Engineer: The target is a GRAM domain-containing protein from Lachnospiraceae: MVTGRKDNIILKSQGTIERRSAWQIGHLYLTGNNLYFMQMNKCLFEIGLDRIIKICIIKKTWLLGCKVKQLCIDYHSVKGEQQIYLALAEPEKWVSIIKKTMALKLIERRGYNGAKPESPNDS

The starting design is a 63-residue minibinder: NPEEERQFKKQVKQMELFMRAHGASKEERRRRRRAAKRIRKSPNPLKELKKLFKKVQRRFLGQ

Predicted complex (target, then binder):
Amino acid sequence: MVTGRKDNIILKSQGTIERRSAWQIGHLYLTGNNLYFMQMNKCLFEIGLDRIIKICIIKKTWLLGCKVKQLCIDYHSVKGEQQIYLALAEPEKWVSIIKKTMALKLIERRGYNGAKPESPNDS
Amino acid sequence: NPEEERQFKKQVKQMELFMRAHGASKEERRRRRRAAKRIRKSPNPLKELKKLFKKVQRRFLGQ
Repeated sequence: MVTGRKDNIILKSQGTIERRSAWQIGHLYLTGNNLYFMQMNKCLFEIGLDRIIKICIIKKTWLLGCKVKQLCIDYHSVKGEQQIYLALAEPEKWVSIIKKTMALKLIERRGYNGAKPESPNDS
Repeated sequence: NPEEERQFKKQVKQMELFMRAHGASKEERRRRRRAAKRIRKSPNPLKELKKLFKKVQRRFLGQ
């Protein structure tokens, strides 16, 4: 685990990414704030949930027409819009939980968990 | 068909690279290579190779 990423882990699973003509195996982690992928002790990518543009599932043709469901994440990076593709056993579960986490984070910012938007007394 | 044989060899090589990347032992990789060699002589080698790839995919990706 990388120092400084001690947020509670909501979901973790083994995954495979294709990078520079090779497959890299590691673990994908979801927290309340980010999504990151670790190979051994090296973080291959980290994406803040607020940077995600779109998340979906695609079927990528693998060897001899065998299809692999992959999580596809479009996000804003410092180099512009980027895409990452991950093969996981349960990609539908990941999409659902990531979207739920993003929605809960938005609700918490709007005060549904005990904080209110600006008070009517001020206007 | 020479083009099909070249495609077959390429696909077996890709399967081996996939297995190695996912930590398959040398013995497992050798067993799958021997299976592919037998499949090469079958009546429909690409169809049988696809079945082998599906087993490999399920083993290492869970799909």

How does it sit?

Analyst: The structures and effects on binding are a model's predictions, presumably reasonable but not measured. Binder helices 1 and 3 meet around the target's Leu63 and Leu64, touching one or both through Gln11, Gln14, Leu46, Leu49 and Phe53. Binder Phe18, Ala21 and His22 lie against target Trp23, while Gln57 and Gln63 of the binder hydrogen-bond to the target's backbone. Each step mutates the parent, the best binder so far.

Engineer: Would phenylalanine in place of Gln14 strengthen the binder's grip?

Analyst: No, the predicted grip weakens. The glutamine in helix 1 rests against target Leu63. The mutant has no reliable pose, but a hydrophobic neighbour is apparently not enough to make an aromatic ring suitable.

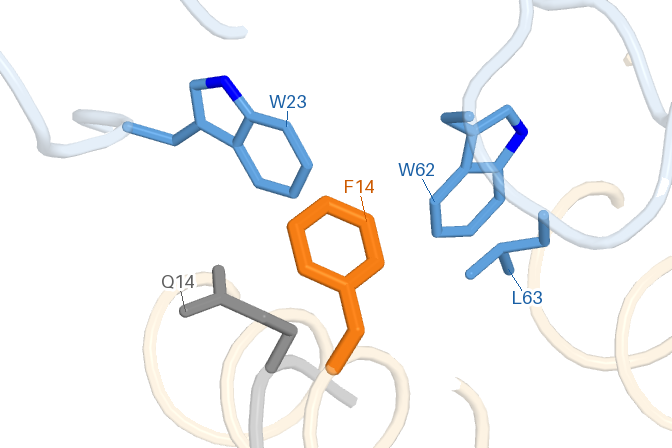
Phenylalanine (orange) in place of Gln14 (gray), with target Trp23, Trp62 and Leu63 in blue. Each close-up shows one of several predicted models, with close polar atoms joined by dashes; the description keeps to bonds found in a majority of the models.

Engineer: Does the target get a stronger partner with histidine in place of Gln14, leucine in place of Phe18, proline in place of Ala21 and arginine in place of Leu46?

Analyst: No, a weaker one is predicted, with no clear pose. The original residues touch target Trp23, Trp62, Leu63 and Leu64. Proline may disrupt helix 1, though its effect isn't isolated.

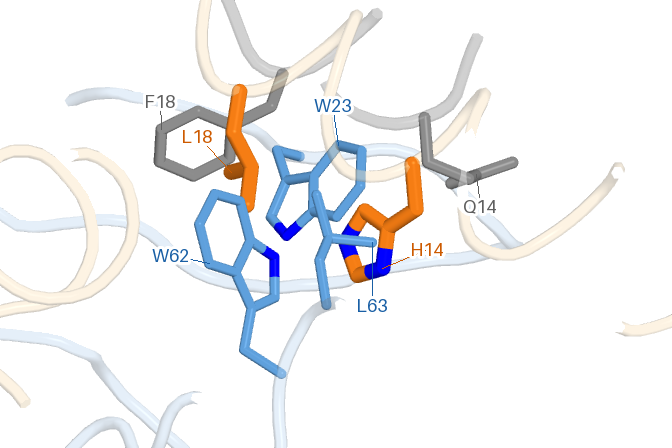
Histidine and leucine in place of Gln14 and Phe18, overlaid on the parent's pose near target Trp23, Trp62 and Leu63.

Engineer: How do leucine in place of Phe18, methionine in place of Ala21, tyrosine in place of Phe53 and phenylalanine in place of Lys54 look for binding?

Analyst: Poor; modelled binding deteriorates. These positions contact the target's tryptophans from helix 1 and its Leu63, Leu64 and Cys66 from helix 3. Without a dependable pose, the cause stays open.

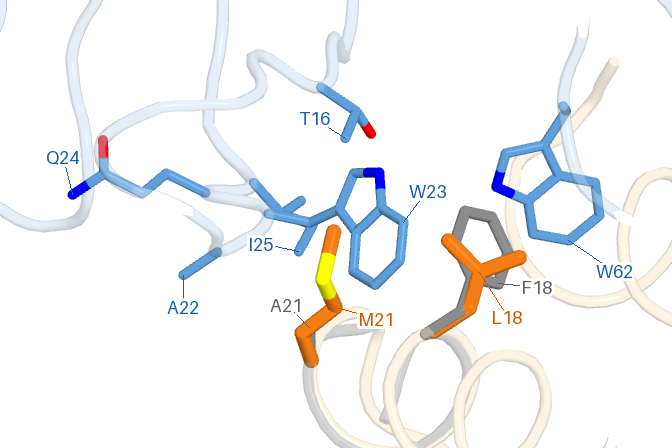
Methionine and leucine in place of Ala21 and Phe18, overlaid on the parent's pose near target Trp23 and Trp62.

Engineer: Would methionine in place of Phe18 and glutamine in place of Leu46 tighten the grip?

Analyst: No, predicted binding stays roughly level, and the parent is kept. Phe18 meets target Trp23 and Trp62, and Leu46 meets target Leu64. Methionine might supply similar nonpolar bulk, but its placement is uncertain.

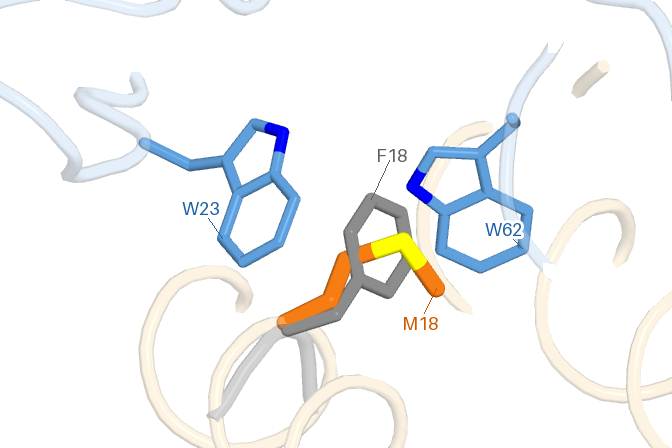
Methionine in place of Phe18, overlaid on the parent's pose near target Trp23 and Trp62.

Engineer: Do lysine in place of Gln11, glutamate in place of Gln14, methionine in place of Phe53 and alanine in place of Gln57 make a stronger partner?

Analyst: No, a weaker one, by prediction. Gln11 and Gln57 hydrogen-bond to the target backbone at Leu64 and Lys67. With four mutations and no trustworthy pose, those bonds can't be singled out.

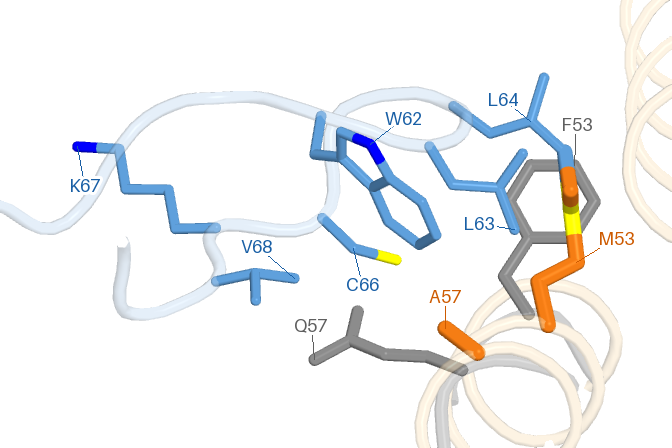
Methionine and alanine in place of Phe53 and Gln57, near target Leu63, Leu64, Lys67 and Val68.

Engineer: How does arginine in place of Met15 look?

Analyst: Poor; computed binding declines. This helix 1 methionine only grazes target Leu63, and the mutant's pose is unresolved, so contacts don't explain the loss.

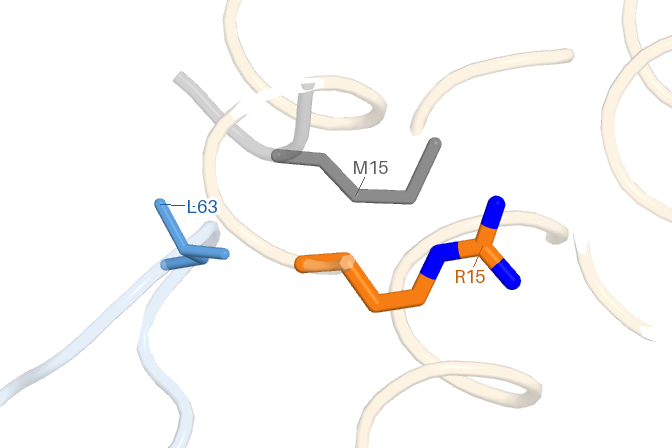
Arginine in place of Met15, near target Leu63.

Engineer: Would methionine in place of Gln7, tryptophan in place of Gln14, methionine in place of Phe53 and leucine in place of Gln63 strengthen the hold?

Analyst: No, the predicted hold weakens, with no settled pose. The binder's terminal Gln63 hydrogen-bonds to the backbone of target Lys69 and Leu88. A leucine side chain cannot, which may contribute.

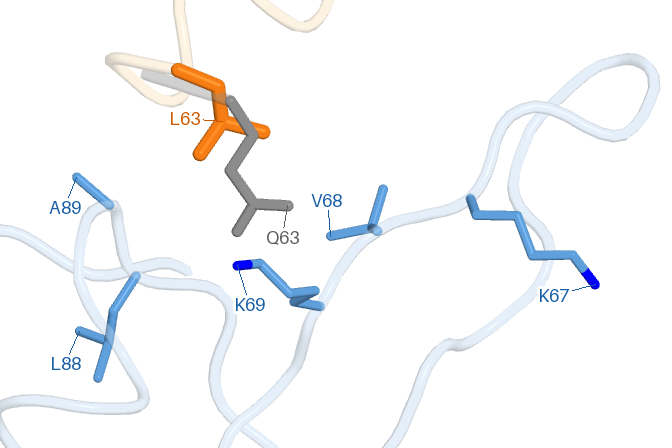
Leucine in place of Gln63, overlaid on the parent's pose near target Lys69 and Leu88.

Engineer: Is the binder a stronger partner with glutamate in place of Lys54 and leucine in place of Phe60?

Analyst: No, it is expected to be weaker. In helix 3, Lys54 leans on target Cys66 and Phe60 brushes the target's Gln14. The new contacts are unknown, and either mutation could be responsible.

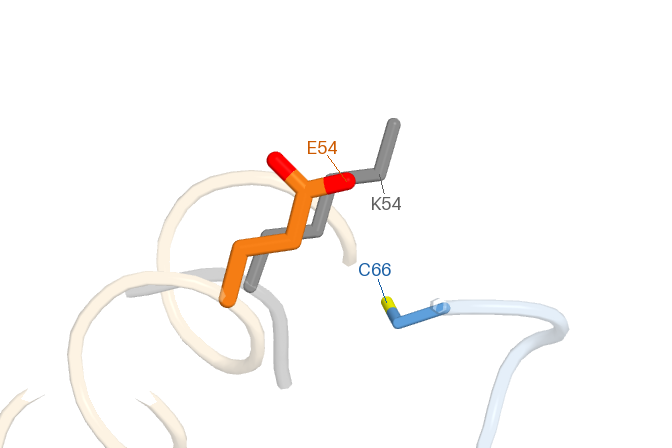
Glutamate in place of Lys54, near target Cys66.

Engineer: How does phenylalanine in place of Leu49 fare?

Analyst: Poorly; predicted binding falls. This helix 3 leucine sits against target Leu64. A larger, rigid ring may crowd that spot, though no reliable pose confirms it.

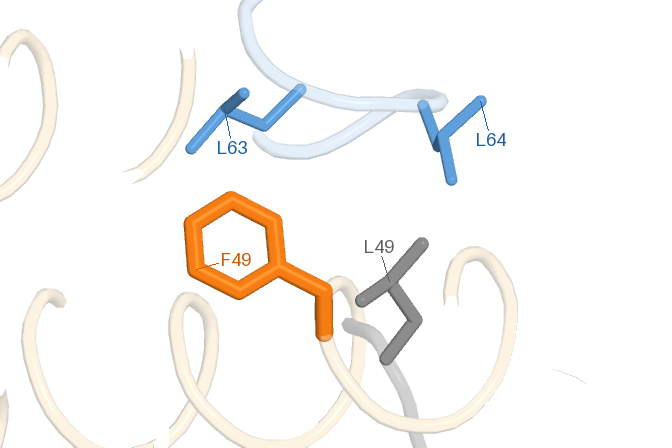
Phenylalanine in place of Leu49, near target Leu63 and Leu64.

Engineer: Would methionine in place of Gln14 and leucine in place of Gln63 improve the grip?

Analyst: No, the modelled grip loosens, and the pose is uncertain. This step alters a contact with target Leu63 and again removes the amide that bonds to the target backbone. Either could matter.

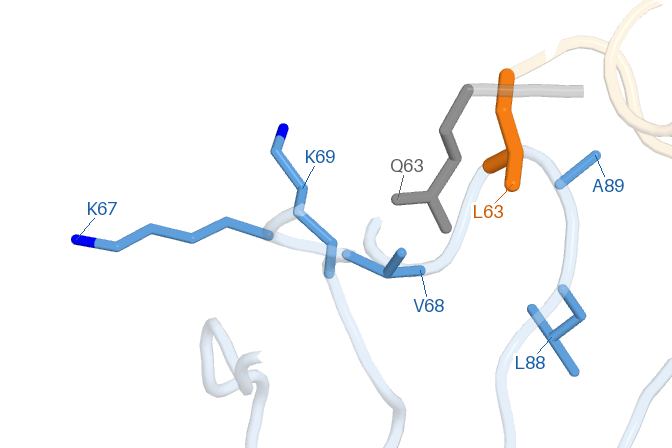
Leucine in place of Gln63, near target Lys69 and Leu88.

Engineer: Do asparagine in place of Gln7 and histidine in place of Phe53 give a stronger partner?

Analyst: No, a weaker one is predicted. Gln7 hardly reaches target Leu64, whereas Phe53 presses on both target leucines. The more polar histidine may suit them less, but the mutant can't be placed reliably.

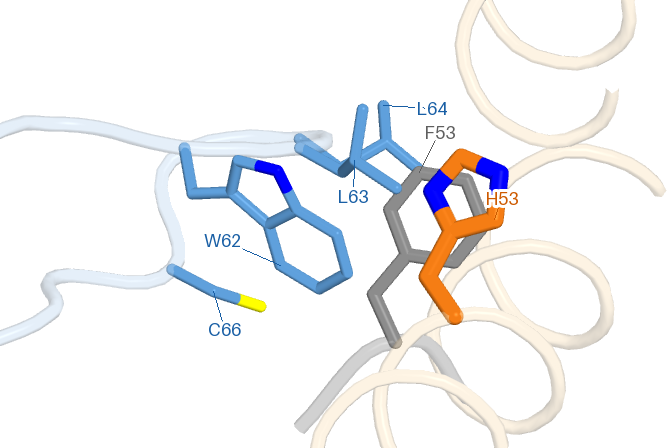
Histidine in place of Phe53, near target Leu63 and Leu64.

Engineer: How about lysines in place of Gln7 and Gln14, serine in place of Phe53 and glutamate in place of Leu61?

Analyst: Unremarkable, with predicted binding about unchanged, so the starting design remains the parent. The binder shifts: Lys14 meets target Trp23 and Trp62, Ser53 also meets Trp62, and Glu61 hydrogen-bonds to target Lys69's backbone. Binder Phe18 and Ala21 leave Trp23, so gains and losses may cancel.

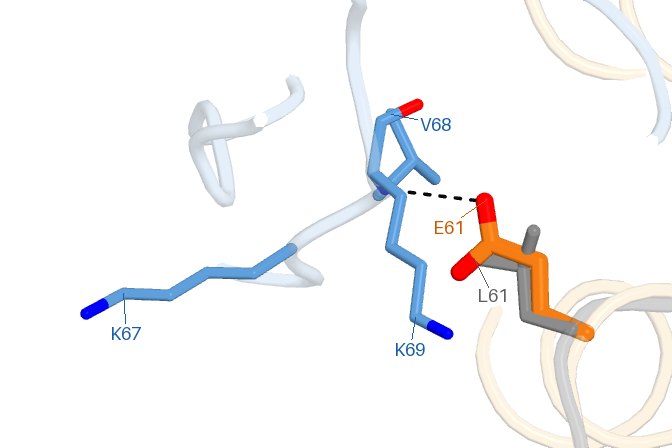
Glutamate in place of Leu61 near target Val68 and Lys69, with the parent overlaid on the new pose.

Engineer: Would leucine in place of Gln11, methionine in place of Leu49, leucine in place of Phe53 and arginine in place of Leu61 strengthen the grip?

Analyst: No, the predicted grip weakens. The first three positions all touch target Leu64, while Leu61 lies on target Val68 and Ala87. Reshaping so much around Leu64 may spoil the fit, but the mutant's pose is too uncertain to tell.

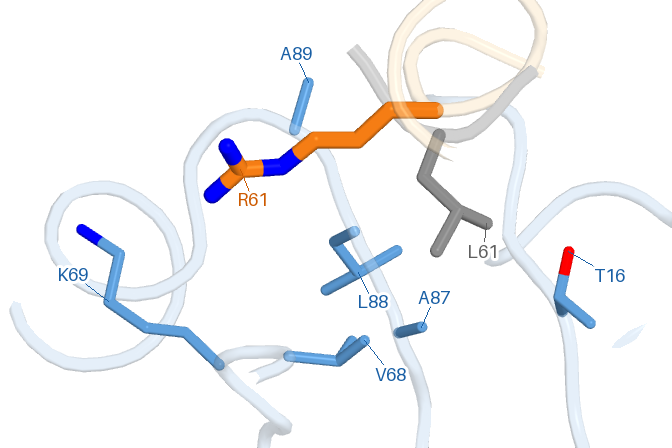
Arginine in place of Leu61, overlaid on the parent's pose near target Val68, Lys69 and Ala87.

Engineer: Do arginine in place of Gln14 and leucine in place of Gln57 give the target a stronger partner?

Analyst: Yes, a stronger one is predicted, and it becomes the parent. Arg14 keeps the contact with target Leu63 and adds a salt bridge to target Glu18. Leu57 gives up a backbone hydrogen bond but nestles against target Trp62, Cys66 and Val68. Charge pairing, nonpolar packing or both could account for the gain.

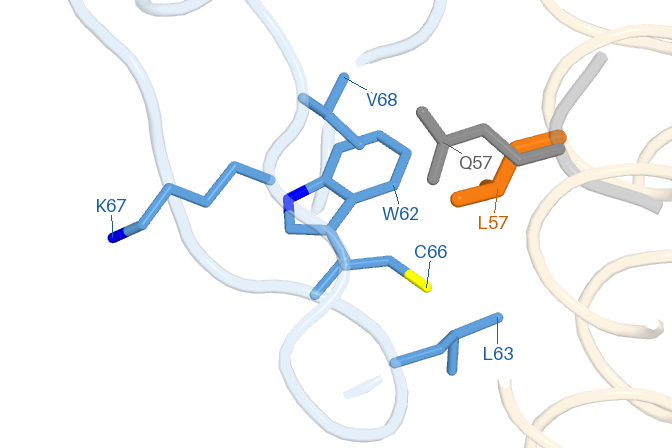
Leucine in place of Gln57, near target Trp62, Cys66 and Val68.

Engineer: How do glycine in place of Lys50 and phenylalanines in place of Leu57 and Leu61 look?

Analyst: Very poor; modelled binding drops sharply, with no clear pose. In the parent, these helix 3 residues cover target Trp62, Cys66, Val68 and Ala87. Glycine removes a side chain and may loosen the helix, while the rings may overfill the leucines' space.

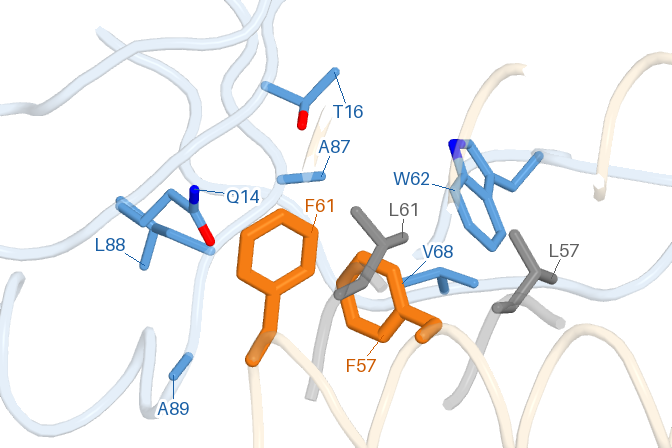
Phenylalanines in place of Leu57 and Leu61, near target Trp62, Val68 and Ala87.

Engineer: Would serine in place of Gln11 tighten the hold?

Analyst: Yes, predicted binding strengthens, and the serine is carried forward. The glutamine's hydrogen bond to target Leu64's backbone goes, but Ser11 touches both Leu63 and Leu64. A smaller side chain may let these target leucines settle better against helix 1, even though binder Leu61 loses touch with target Val68.

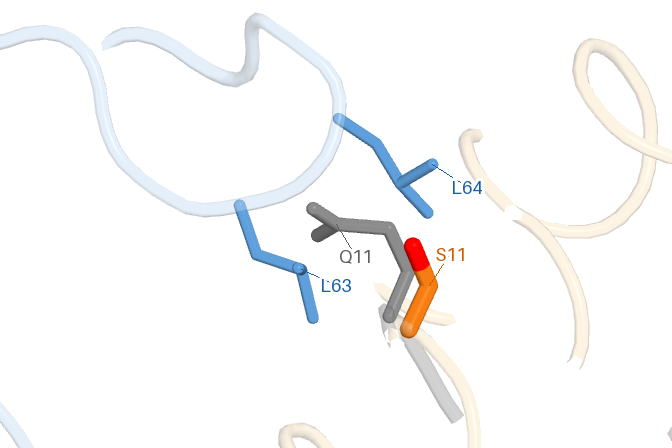
Serine in place of Gln11, near target Leu63 and Leu64.

Engineer: Do leucine in place of Gln7, arginine in place of Lys55, lysine in place of Arg59 and glutamine in place of Leu61 make a stronger partner?

Analyst: Yes, a stronger one by prediction, and it is the new parent. Leu7 rests on target Leu64, which the glutamine only skimmed. Gln61 trades the leucine's contacts with target Thr16, Trp62 and Ala87 for a hydrogen bond to target Lys69's backbone. Binder positions 55 and 59 make no lasting contact before or after.

The binder also shifts. Its Arg14 now hydrogen-bonds with target Trp62, its Phe18 moves from target Trp23 to Val68, and its His22 leaves target Thr16 and Trp23. No single mutation can take the credit.

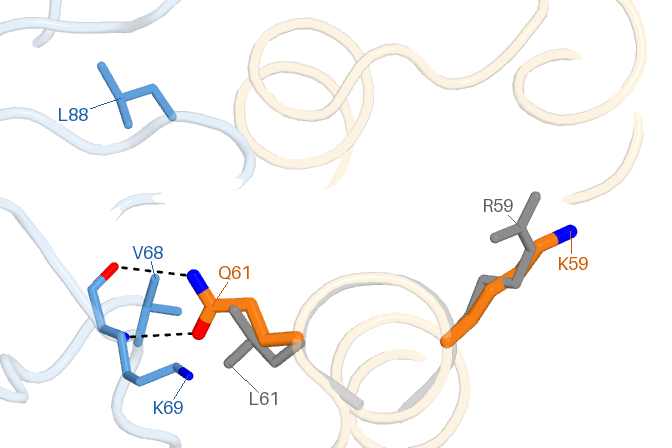
Glutamine and lysine in place of Leu61 and Arg59 near target Val68, Lys69 and Leu88, with the previous parent overlaid on the new pose.

Engineer: How does isoleucine in place of Phe18 look for binding?

Analyst: Very poor; computed binding falls steeply. The ring lies against target Trp62 and Val68, whereas isoleucine scarcely reaches Val68 and Ala87. Binder Arg14 also loses its hydrogen bonds with Trp62. The shorter, branched side chain probably can't fill the ring's space, and new contacts with the target's leucines don't make up for it.

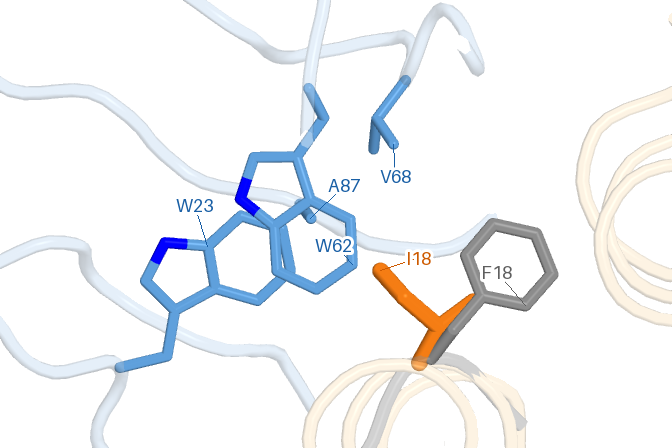
Isoleucine in place of Phe18, near target Trp62, Val68 and Ala87.

Engineer: Would alanine in place of Glu3, arginine in place of Lys9 and threonine in place of Ala21 strengthen the grip?

Analyst: Yes, the predicted grip strengthens, and all three are kept. Thr21 retains alanine's contact with target Gly15, reaches target Ala87 and hydrogen-bonds to target Thr16. Binder Leu17 gains contact with target Trp62, while binder His22 leaves target Leu88. Positions 3 and 9 have no steady contact, so threonine is the likeliest contributor, though it isn't isolated.

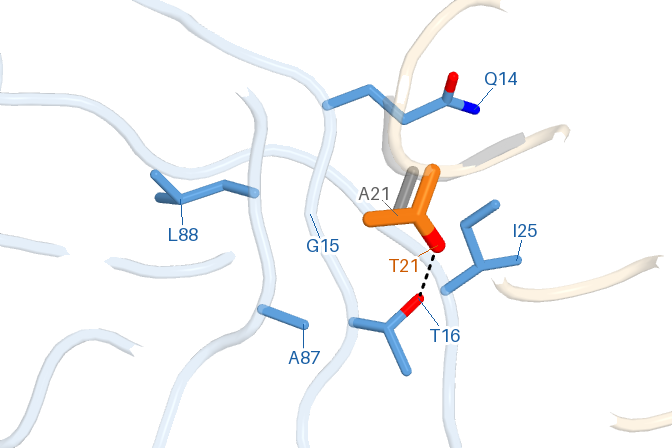
Threonine in place of Ala21, near target Gly15, Thr16 and Ala87.

Engineer: Which design is best overall?

Analyst: That last one, which has a confidently modelled interface and is predicted to bind far better than the start: NPAEERLFRKSVKRMELFMRTHGASKEERRRRRRAAKRIRKSPNPLKELKKLFKRVLRKFQGQ

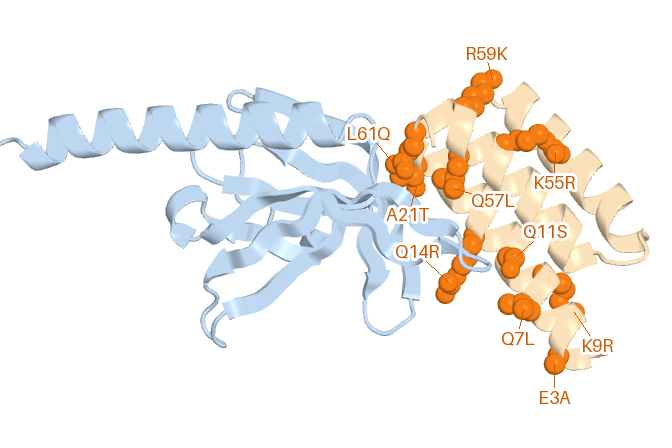
The final complex, with the target pale blue, the binder pale orange and side chains that differ from the start as orange spheres.

Engineer: What does this target want from a binder?

Analyst: The predictions favor close, mostly nonpolar cover over the target's Trp62, Leu63, Leu64, Cys66 and Val68. Binder Phe18 and Phe53 supply aromatic rings, Leu7, Leu17 and Leu49 add aliphatic packing, and Lys50 and Lys54 lie along target Cys66. Single mutations give the clearest support to a small serine at position 11 and to phenylalanine over isoleucine at 18.

Around that patch, they favor hydrogen-bonding binder residues: Arg14 to target Trp62, Thr21 to target Thr16 and Gln61 to target Lys69's backbone. These, like Leu7 and Leu57, arrive alongside other mutations, so their separate worth is uncertain.

The predictions argue against isoleucine at binder position 18, phenylalanine at 14 or 49, arginine at 15, and glycine at 50 combined with phenylalanines at 57 and 61.